# Reading a nanobody's interface with a HicB family protein

The target is a HicB family protein from Cyanophyceae: MLTYKGYTGNIEIDLDTGILFGRVLDIKDVITFQGQTVEEARQEFYNSIDDYLEFCEELGETPEQPLADQLTFQKTP

The starting nanobody, numbered sequentially along its chain: QVQLVESGGGLVQTGGSLRLSCAASGRTSGIQVMGWFRQAPGKEREFVSSIRLFDGDTFYANSVKGRFTISRDNAKNTVYLQMNSLKAEDTAVYYCAAGIFARGPNVDPRYYRYWGQGTQVTVSS

The two are predicted to dock like this:
């Protein structure tokens, strides 16, 4: 649905609040985003990915890749 | 930028109760988890409790299970820590923390990007 820097995200509508809500897909870490419009939700998706990548760099950790990109295992000695 | 402000600390006798509050302000839309950590003098900061904001799941350190309860305000980015049956070993500075992703119970303080100033809890024996 949404794509940014190799990540995908969905968008759903919370019928009780009218808020658009989404999640970054195909990774174990949970990152959600929301907005009152599609444009706001998309921007929050972009911001969440940028924040995640920046924070992983600050930690010295490799950002989790989408599961499709993680199917290549490196278990050879 | 996210600011976290703790309140509710103080002096209490063994067996007593306190309720800590943490209010988040600023750009709170990216916060996925909020948690409580504590640090006694001369010790490492340790995990106390966390709550995932998107599903409400809660997690507790074994030392506080059954005595402490984390919760959130229905309408706000405010979390609470209800501390019952307090013991001398609960004496510490308690810190509120917020993370931008959730990874299980988020027990590692390294994975919290934002931190409050801390509030002192003292349990007299």
């Amino acid at each position: 649905m949404l794509t940014y820097k190799g990540y995908t995200g969905n968008i759903e509508i919370d019928l009780d609040t009218g808020i658009l809500f989404g999640r970054v897909l195909d990774i174990k870490d949970v990152i959600t985003f929301q907005g009152q419009t599609v444009e706001e939700a998309r921007q929050e998706f972009y911001n969440s990915i940028d924040d995640y990548l920046e924070f992983c760099e600050e930690l010295g950790e490799t950002p989790e890749q989408p599961l499709a990109d993680q199917l290549t295992f490196q278990k050879t000695p | 930028q996210v600011q976290l402000v703790e309140s509710g600390g103080g002096l209490v006798q063994t067996g007593g109760s306190l309720r800590l509050s943490c209010a988040a302000s600023g750009r709170t839309s990216g916060i996925q988890v909020m948690g409580w950590f504590r640090q006694a003098p001369g010790k490492e900061r340790e995990f106390v409790s966390s709550i995932r904001l998107f599903d409400g799941d809660t997690f507790y350190a074994n030392s506080v299970k059954g005595r402490f309860t984390i919760s959130r305000d229905n309408a706000k980015n405010t979390v609470y820590l209800q501390m019952n049956s307090l013991k001398a070993e609960d004496t510490a500075v308690y810190y509120c923390a917020a993370g931008i992703f959730a990874r299980g119970p988020n027990v590692d303080p390294r994975y919290y990007r934002y931190w409050g100033q801390g509030t002192q809890v003292t349990v007299s024996s």

Every structure and effect here is predicted, and nothing rests on a binding measurement.

## CDR3 and the acidic face

The binder's Phe101 nestles among target Asp29, Ile31, Tyr52 and Phe55, and its Arg103 forms salt bridges with target Asp29 and Glu61. With asparagine in place of Phe101 and glutamine in place of Arg103, is affinity gained or lost? Much is lost, by prediction, against the starting design, our reference. Both newcomers hydrogen-bond to target Asp29, which probably cannot repay the missing salt bridges and Phe55 contact.

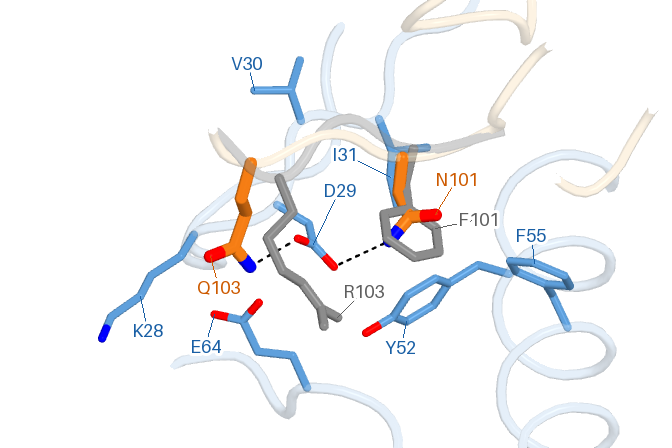
Asn101 and Gln103 near target Asp29, Ile31 and Tyr52, with old side chains gray, new ones orange and target residues blue. Only one of the repeated predictions is pictured each time, with dashes for its possible hydrogen bonds; a bond that most other predictions lack is treated as absent in the text.

Binder Arg110 bonds to target Glu61 and the Leu59 backbone, while binder Tyr112 grazes target Phe55. How does a mutant with proline and glutamate in their respective places bind? Far more weakly, in the model. Pro110 merely brushes target Leu59; it may distort the loop, or the acidic target may repel the glutamate.

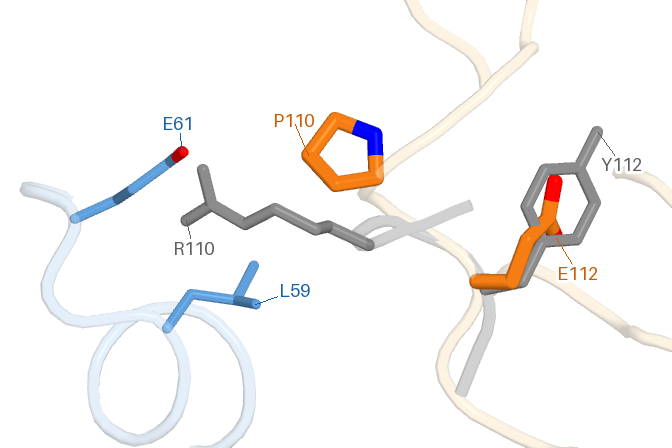
Pro110 and Glu112 with target Leu59 and Glu61.

## CDR1 and the flanks of CDR3

Binder Ser29 hydrogen-bonds to target Glu44. What does asparagine in its place do to affinity? Nothing meaningful is predicted. The bond disappears, leaving glancing contacts, so it seems dispensable. Serine stays.

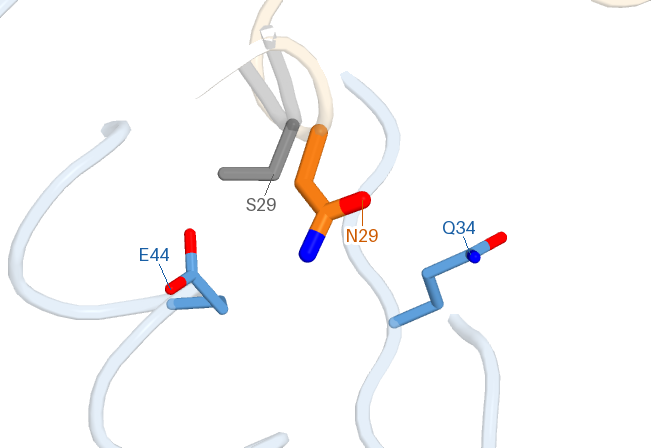
Asn29 with target Gln34 and Glu44.

Binder Arg27 pairs with target Glu44 and Asp51; binder Arg113 pairs with target Glu54 and Glu58 and leans on Phe55. Would tyrosine in place of both Arg27 and the nestled Phe101, plus leucine in place of Arg113, hurt the grip? Yes, predicted binding weakens greatly. No reliable pose emerges, so blaming lost charges or a crowded hydroxyl is conjecture.

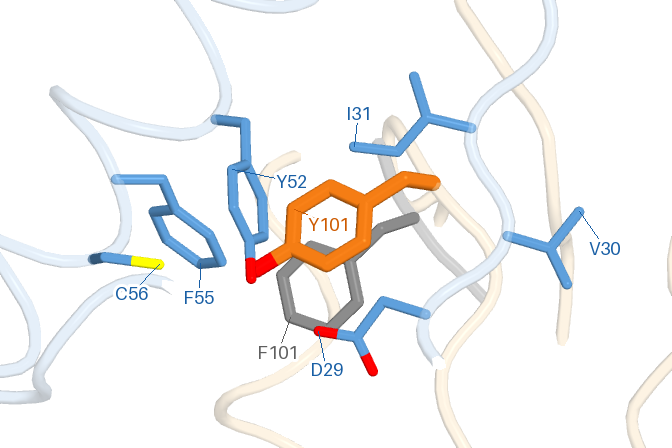
Tyr101, laid onto the reference pose, among target Ile31, Tyr52 and Phe55.

Binder Tyr111 rests against target Leu59 and hydrogen-bonds to Glu61. Does affinity rise or fall with aspartate in place of both Tyr111 and the grazing Tyr112, and alanine in place of the salt-bridging Arg27? It is predicted to fall steeply. The complex is uncertain, but adding acids opposite an acidic surface plausibly causes repulsion.

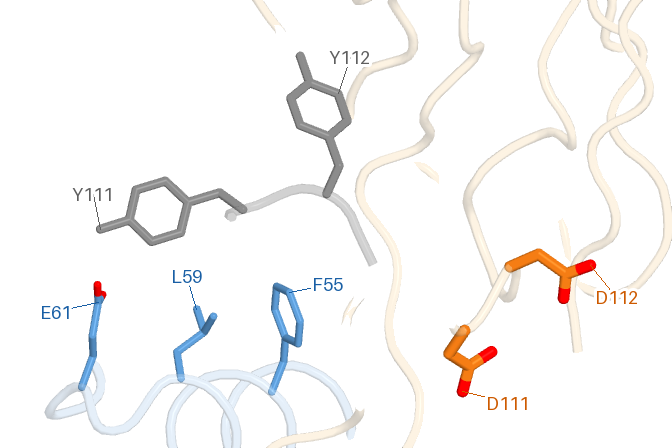
Asp111 and Asp112, laid onto the reference pose, near target Phe55, Leu59 and Glu61.

## The middle of CDR3

Binder Asn106 makes no lasting target contact. How does the mutant with proline in its place bind? More tightly, by prediction, and it becomes the reference. Contacts do not explain this: proline also stays clear, and binder Arg110 loses its bond to target Leu59. Perhaps proline stiffens the loop usefully.

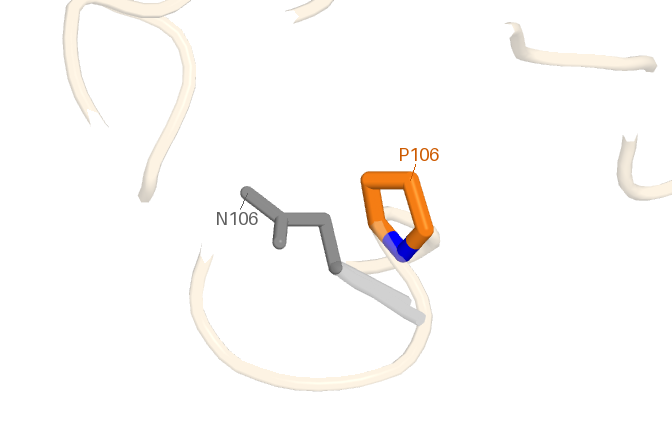
Proline in place of Asn106, with no target residue close enough to draw.

In the binder, Gly99 has no steady partner, Ala102 bonds backbone to backbone with target Val30, and Arg110 now only skims target Phe55 and Leu59. What do asparagine, valine and lysine in their respective places do to affinity? They raise it in the model, and all are carried forward. Asn99 meets target Phe55, Val102 keeps the backbone bond, and Lys110 pairs with target Glu61. Binder Ile100 also reaches target Tyr52, though binder Arg113 loses a bridge to target Asp51. Added packing may help, but no single mutation can claim the gain.

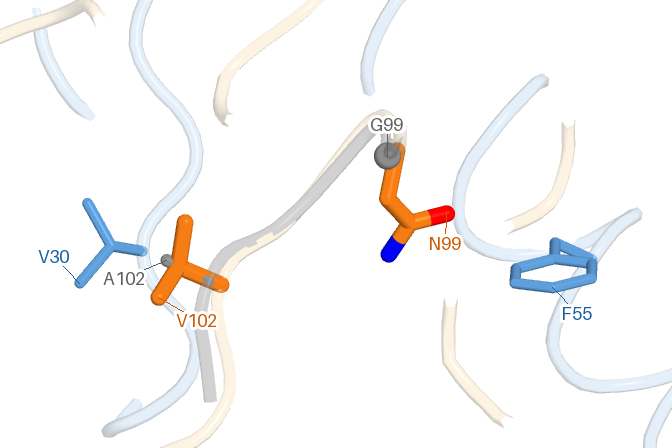
Val102 and Asn99 with target Val30 and Phe55.

## Around the target's loop and strand

Binder Arg27 touches target Glu44, Asn47 and Asp51, and binder Phe101 still fills its pocket. Would lysine in place of Arg27 and threonine in place of Phe101 hurt? Yes, the computed grip weakens severely. Lys27 loses the salt bridges, Thr101 retains only target Tyr52, and binder Ser29 and Gln32 shed contacts. Threonine is probably too small.

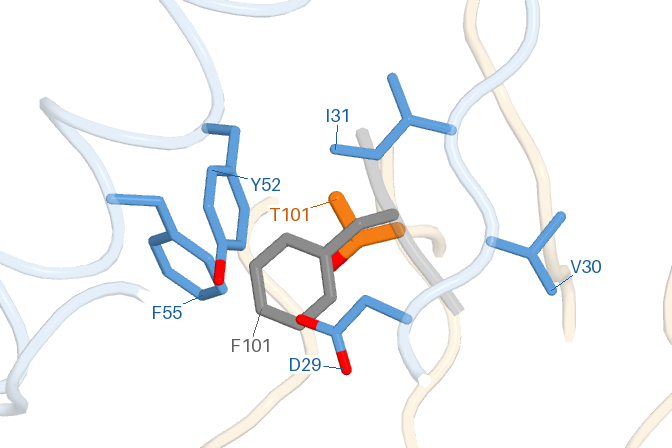
Thr101 among target Ile31, Tyr52 and Phe55.

Binder Phe54, in CDR2, covers target Val30 and Thr32. With tryptophan in its place, and aspartate in place of Tyr111 beside target Leu59 and Glu61, is affinity gained or lost? A large loss is predicted, without a dependable pose. Excess bulk or charge repulsion could be responsible.

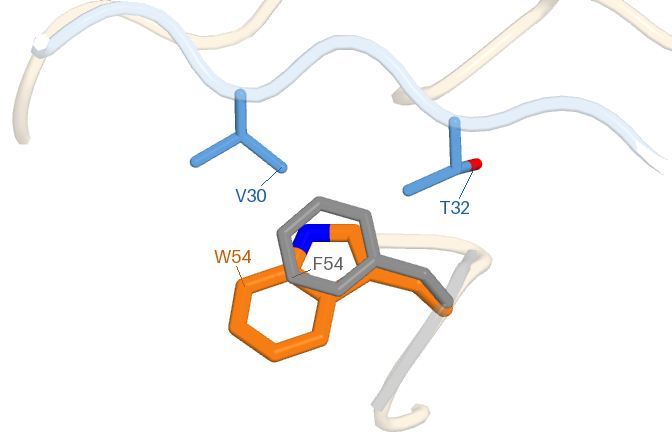
Trp54 with target Val30 and Thr32.

How does the nanobody bind with glycine in place of Arg103, its bridge to target Asp29 and Glu61? Far more weakly than the reference, the prediction says. No convincing pose forms, but this lone mutation suggests that the arginine matters, probably through its charge and reach.

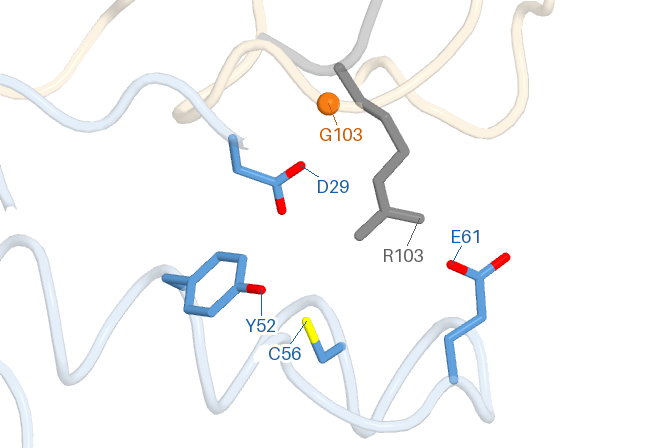
Gly103 with target Asp29, Tyr52 and Glu61.

## Along the target's helix

Binder Gly30 has no steady contact, and binder Ile100 touches target Asp51 and Tyr52. What do threonine in place of Gly30 and valine in place of Ile100 do to affinity? They raise predicted affinity, and this mutant becomes the reference. Thr30 lies against target Asn47, Ser48 and Asp51, hydrogen-bonding to the last, while Val100 keeps only Asp51. Threonine's foothold is the likelier cause, though the mutations came together.

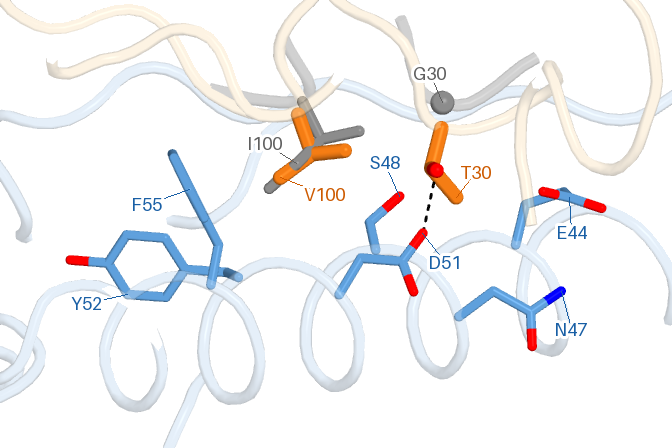
Thr30 and Val100 along target Asn47, Ser48, Asp51 and Tyr52.

Would alanine in place of Ser29, the partner of target Glu44, and isoleucine in place of the pocket-filling Phe101 hurt? Yes, modelled binding weakens sharply, and the pose is unresolved. Since serine's bond seemed dispensable earlier, suspicion falls on the missing ring.

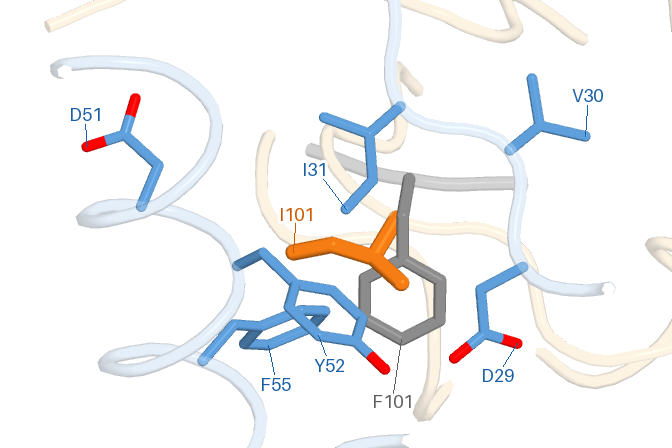
Ile101 near target Ile31, Tyr52 and Phe55.

Does arginine in place of Thr30, which touches target Asn47, Ser48 and Asp51, gain or lose affinity? It loses predicted affinity. Arginine keeps those neighbors and adds salt bridges to target Glu44 and Asp51, so contacts leave this unexplained. Immobilizing a long side chain may cost more than it returns.

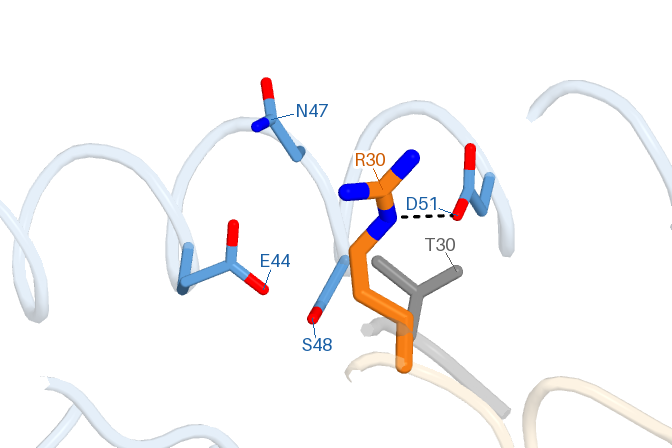
Arg30 with target Glu44, Asn47, Ser48 and Asp51.

Binder Ser29 still bonds to target Glu44, and binder Tyr111 lies against target Leu59 and Glu61. How does a mutant with asparagine and lysine in their respective places bind? Much more weakly, as computed. Asn29 keeps the bond, while Lys111 abandons target Leu59 and takes over the Glu61 bridge from binder Lys110. Asparagine alone was harmless earlier, which points toward the lysine.

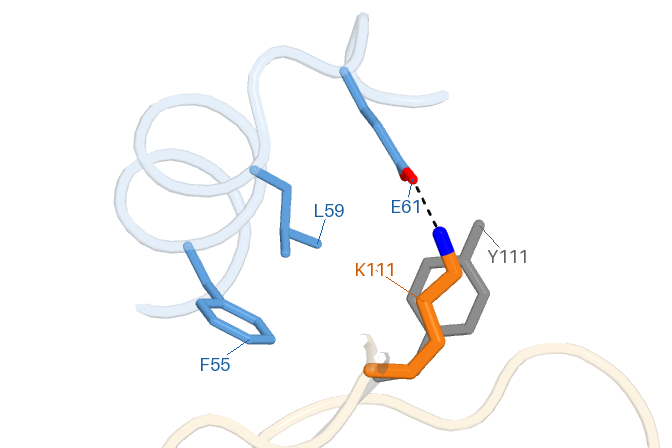
Lys111 with target Phe55, Leu59 and Glu61.

Binder Arg113 engages target Glu54, Phe55 and Glu58. What does lysine in its place do? Predicted affinity holds steady, and arginine stays. Lysine lets go of target Glu54 but keeps the Phe55 packing and Glu58 bridge, which apparently suffice.

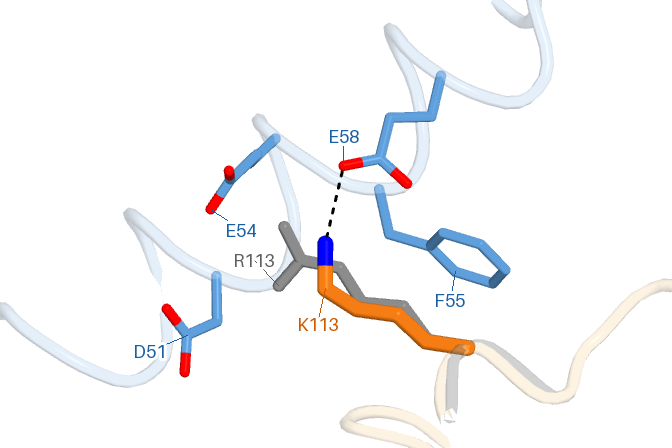
Lys113 with target Glu54, Phe55 and Glu58.

## The aromatic pocket and its rim

In the binder, Phe54 covers target Val30 and Thr32, Phe101 fills the pocket, and Lys110 pairs with target Glu61. Would asparagine, alanine and arginine in their respective places hurt? Yes, a far weaker grip is expected. Arg110 preserves the bridge, but Asn54 loses target Val30 and Ala101 loses target Asp29 and Phe55. Removing both rings probably outweighs new packing by binder Val100 and Val102.

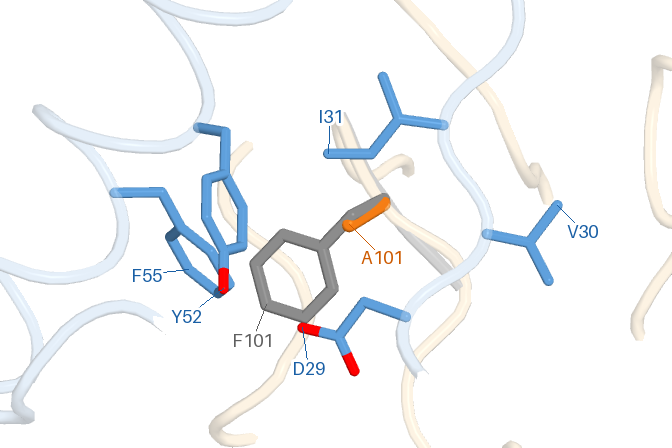
Ala101 among target Ile31, Tyr52 and Phe55.

Binder Arg27 now only grazes target Asn47 and Asp51, while binder Ser29 and Val100 contact target Glu44 and Asp51, respectively. With glutamate in place of Arg27, isoleucine in place of Ser29 and phenylalanine in place of Val100, does affinity rise or fall? It falls heavily in the model. Glu27 finds no partner, Ile29 meets target Gln34, and Phe100 adds target Tyr52 and Phe55, but binder Thr30 loses much of its foothold. Bulk or negative charge may displace CDR1.

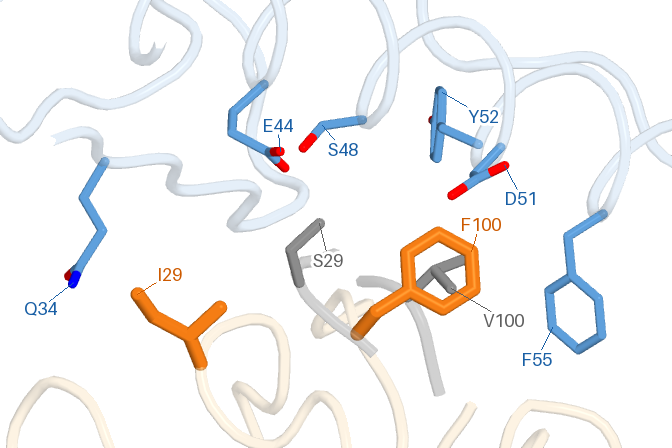
Phe100 and Ile29 with target Gln34, Asp51, Tyr52 and Phe55.

Binder Lys110 and Tyr111 both engage target Glu61, the tyrosine also covering Leu59. How does a mutant bind with asparagine and leucine in their respective places, plus serine in place of the grazing Arg27? About as the reference does, by prediction, so the reference stands. Ser27 has no steady contact and the others only brush target Phe55 and Leu59, suggesting that these bonds to Glu61 are optional.

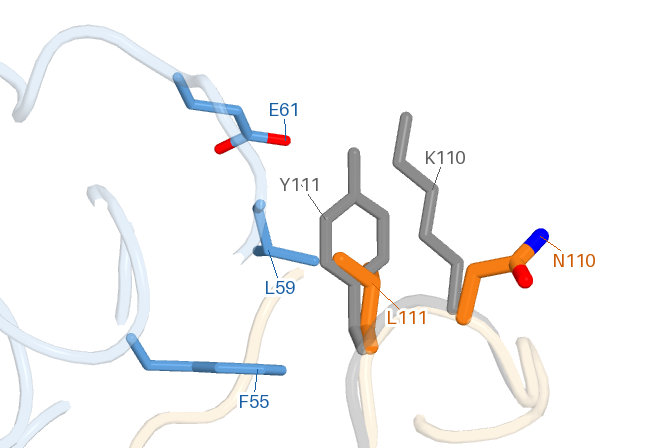
Asn110 and Leu111 with target Phe55, Leu59 and Glu61.

## The whole interface

The best design carries Thr30, Asn99, Val100, Val102, Pro106 and Lys110, and is predicted to bind far better than the start: QVQLVESGGGLVQTGGSLRLSCAASGRTSTIQVMGWFRQAPGKEREFVSSIRLFDGDTFYANSVKGRFTISRDNAKNTVYLQMNSLKAEDTAVYYCAANVFVRGPPVDPKYYRYWGQGTQVTVSS

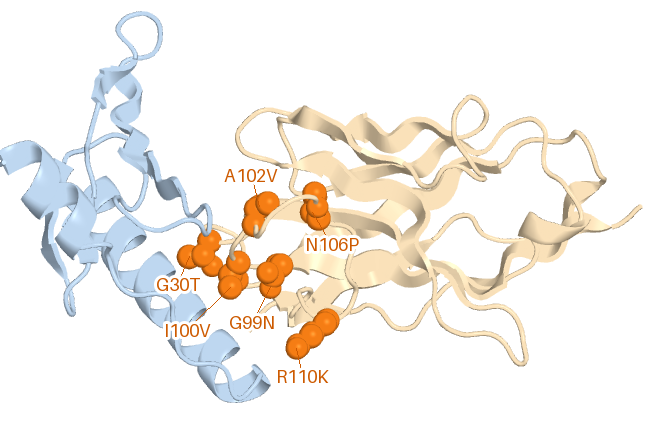
The final complex, target pale blue and binder pale orange, with mutated side chains as orange spheres.

What does this target want? The predictions favor a binder with Phe101 against target Ile31, Tyr52 and Phe55, and Arg103 bridging target Asp29 and Glu61. Every mutant replacing Phe101 fares far worse, though each carries other mutations. Binder Gln32, Phe54 and the backbone at 102 hold the target's stretch from Val30 to Thr32.

Around that core, they favor compact, polar Thr30 alongside Val100, proline at 106, and Asn99, Val102 and Lys110 as a group. Either arginine or lysine serves at binder position 113, and positions 27, 110 and 111 tolerate a set of neutral replacements.

They argue against adding acids to the binder, placing either charge at 111, or putting arginine at 30, where even new salt bridges accompany weaker predicted binding.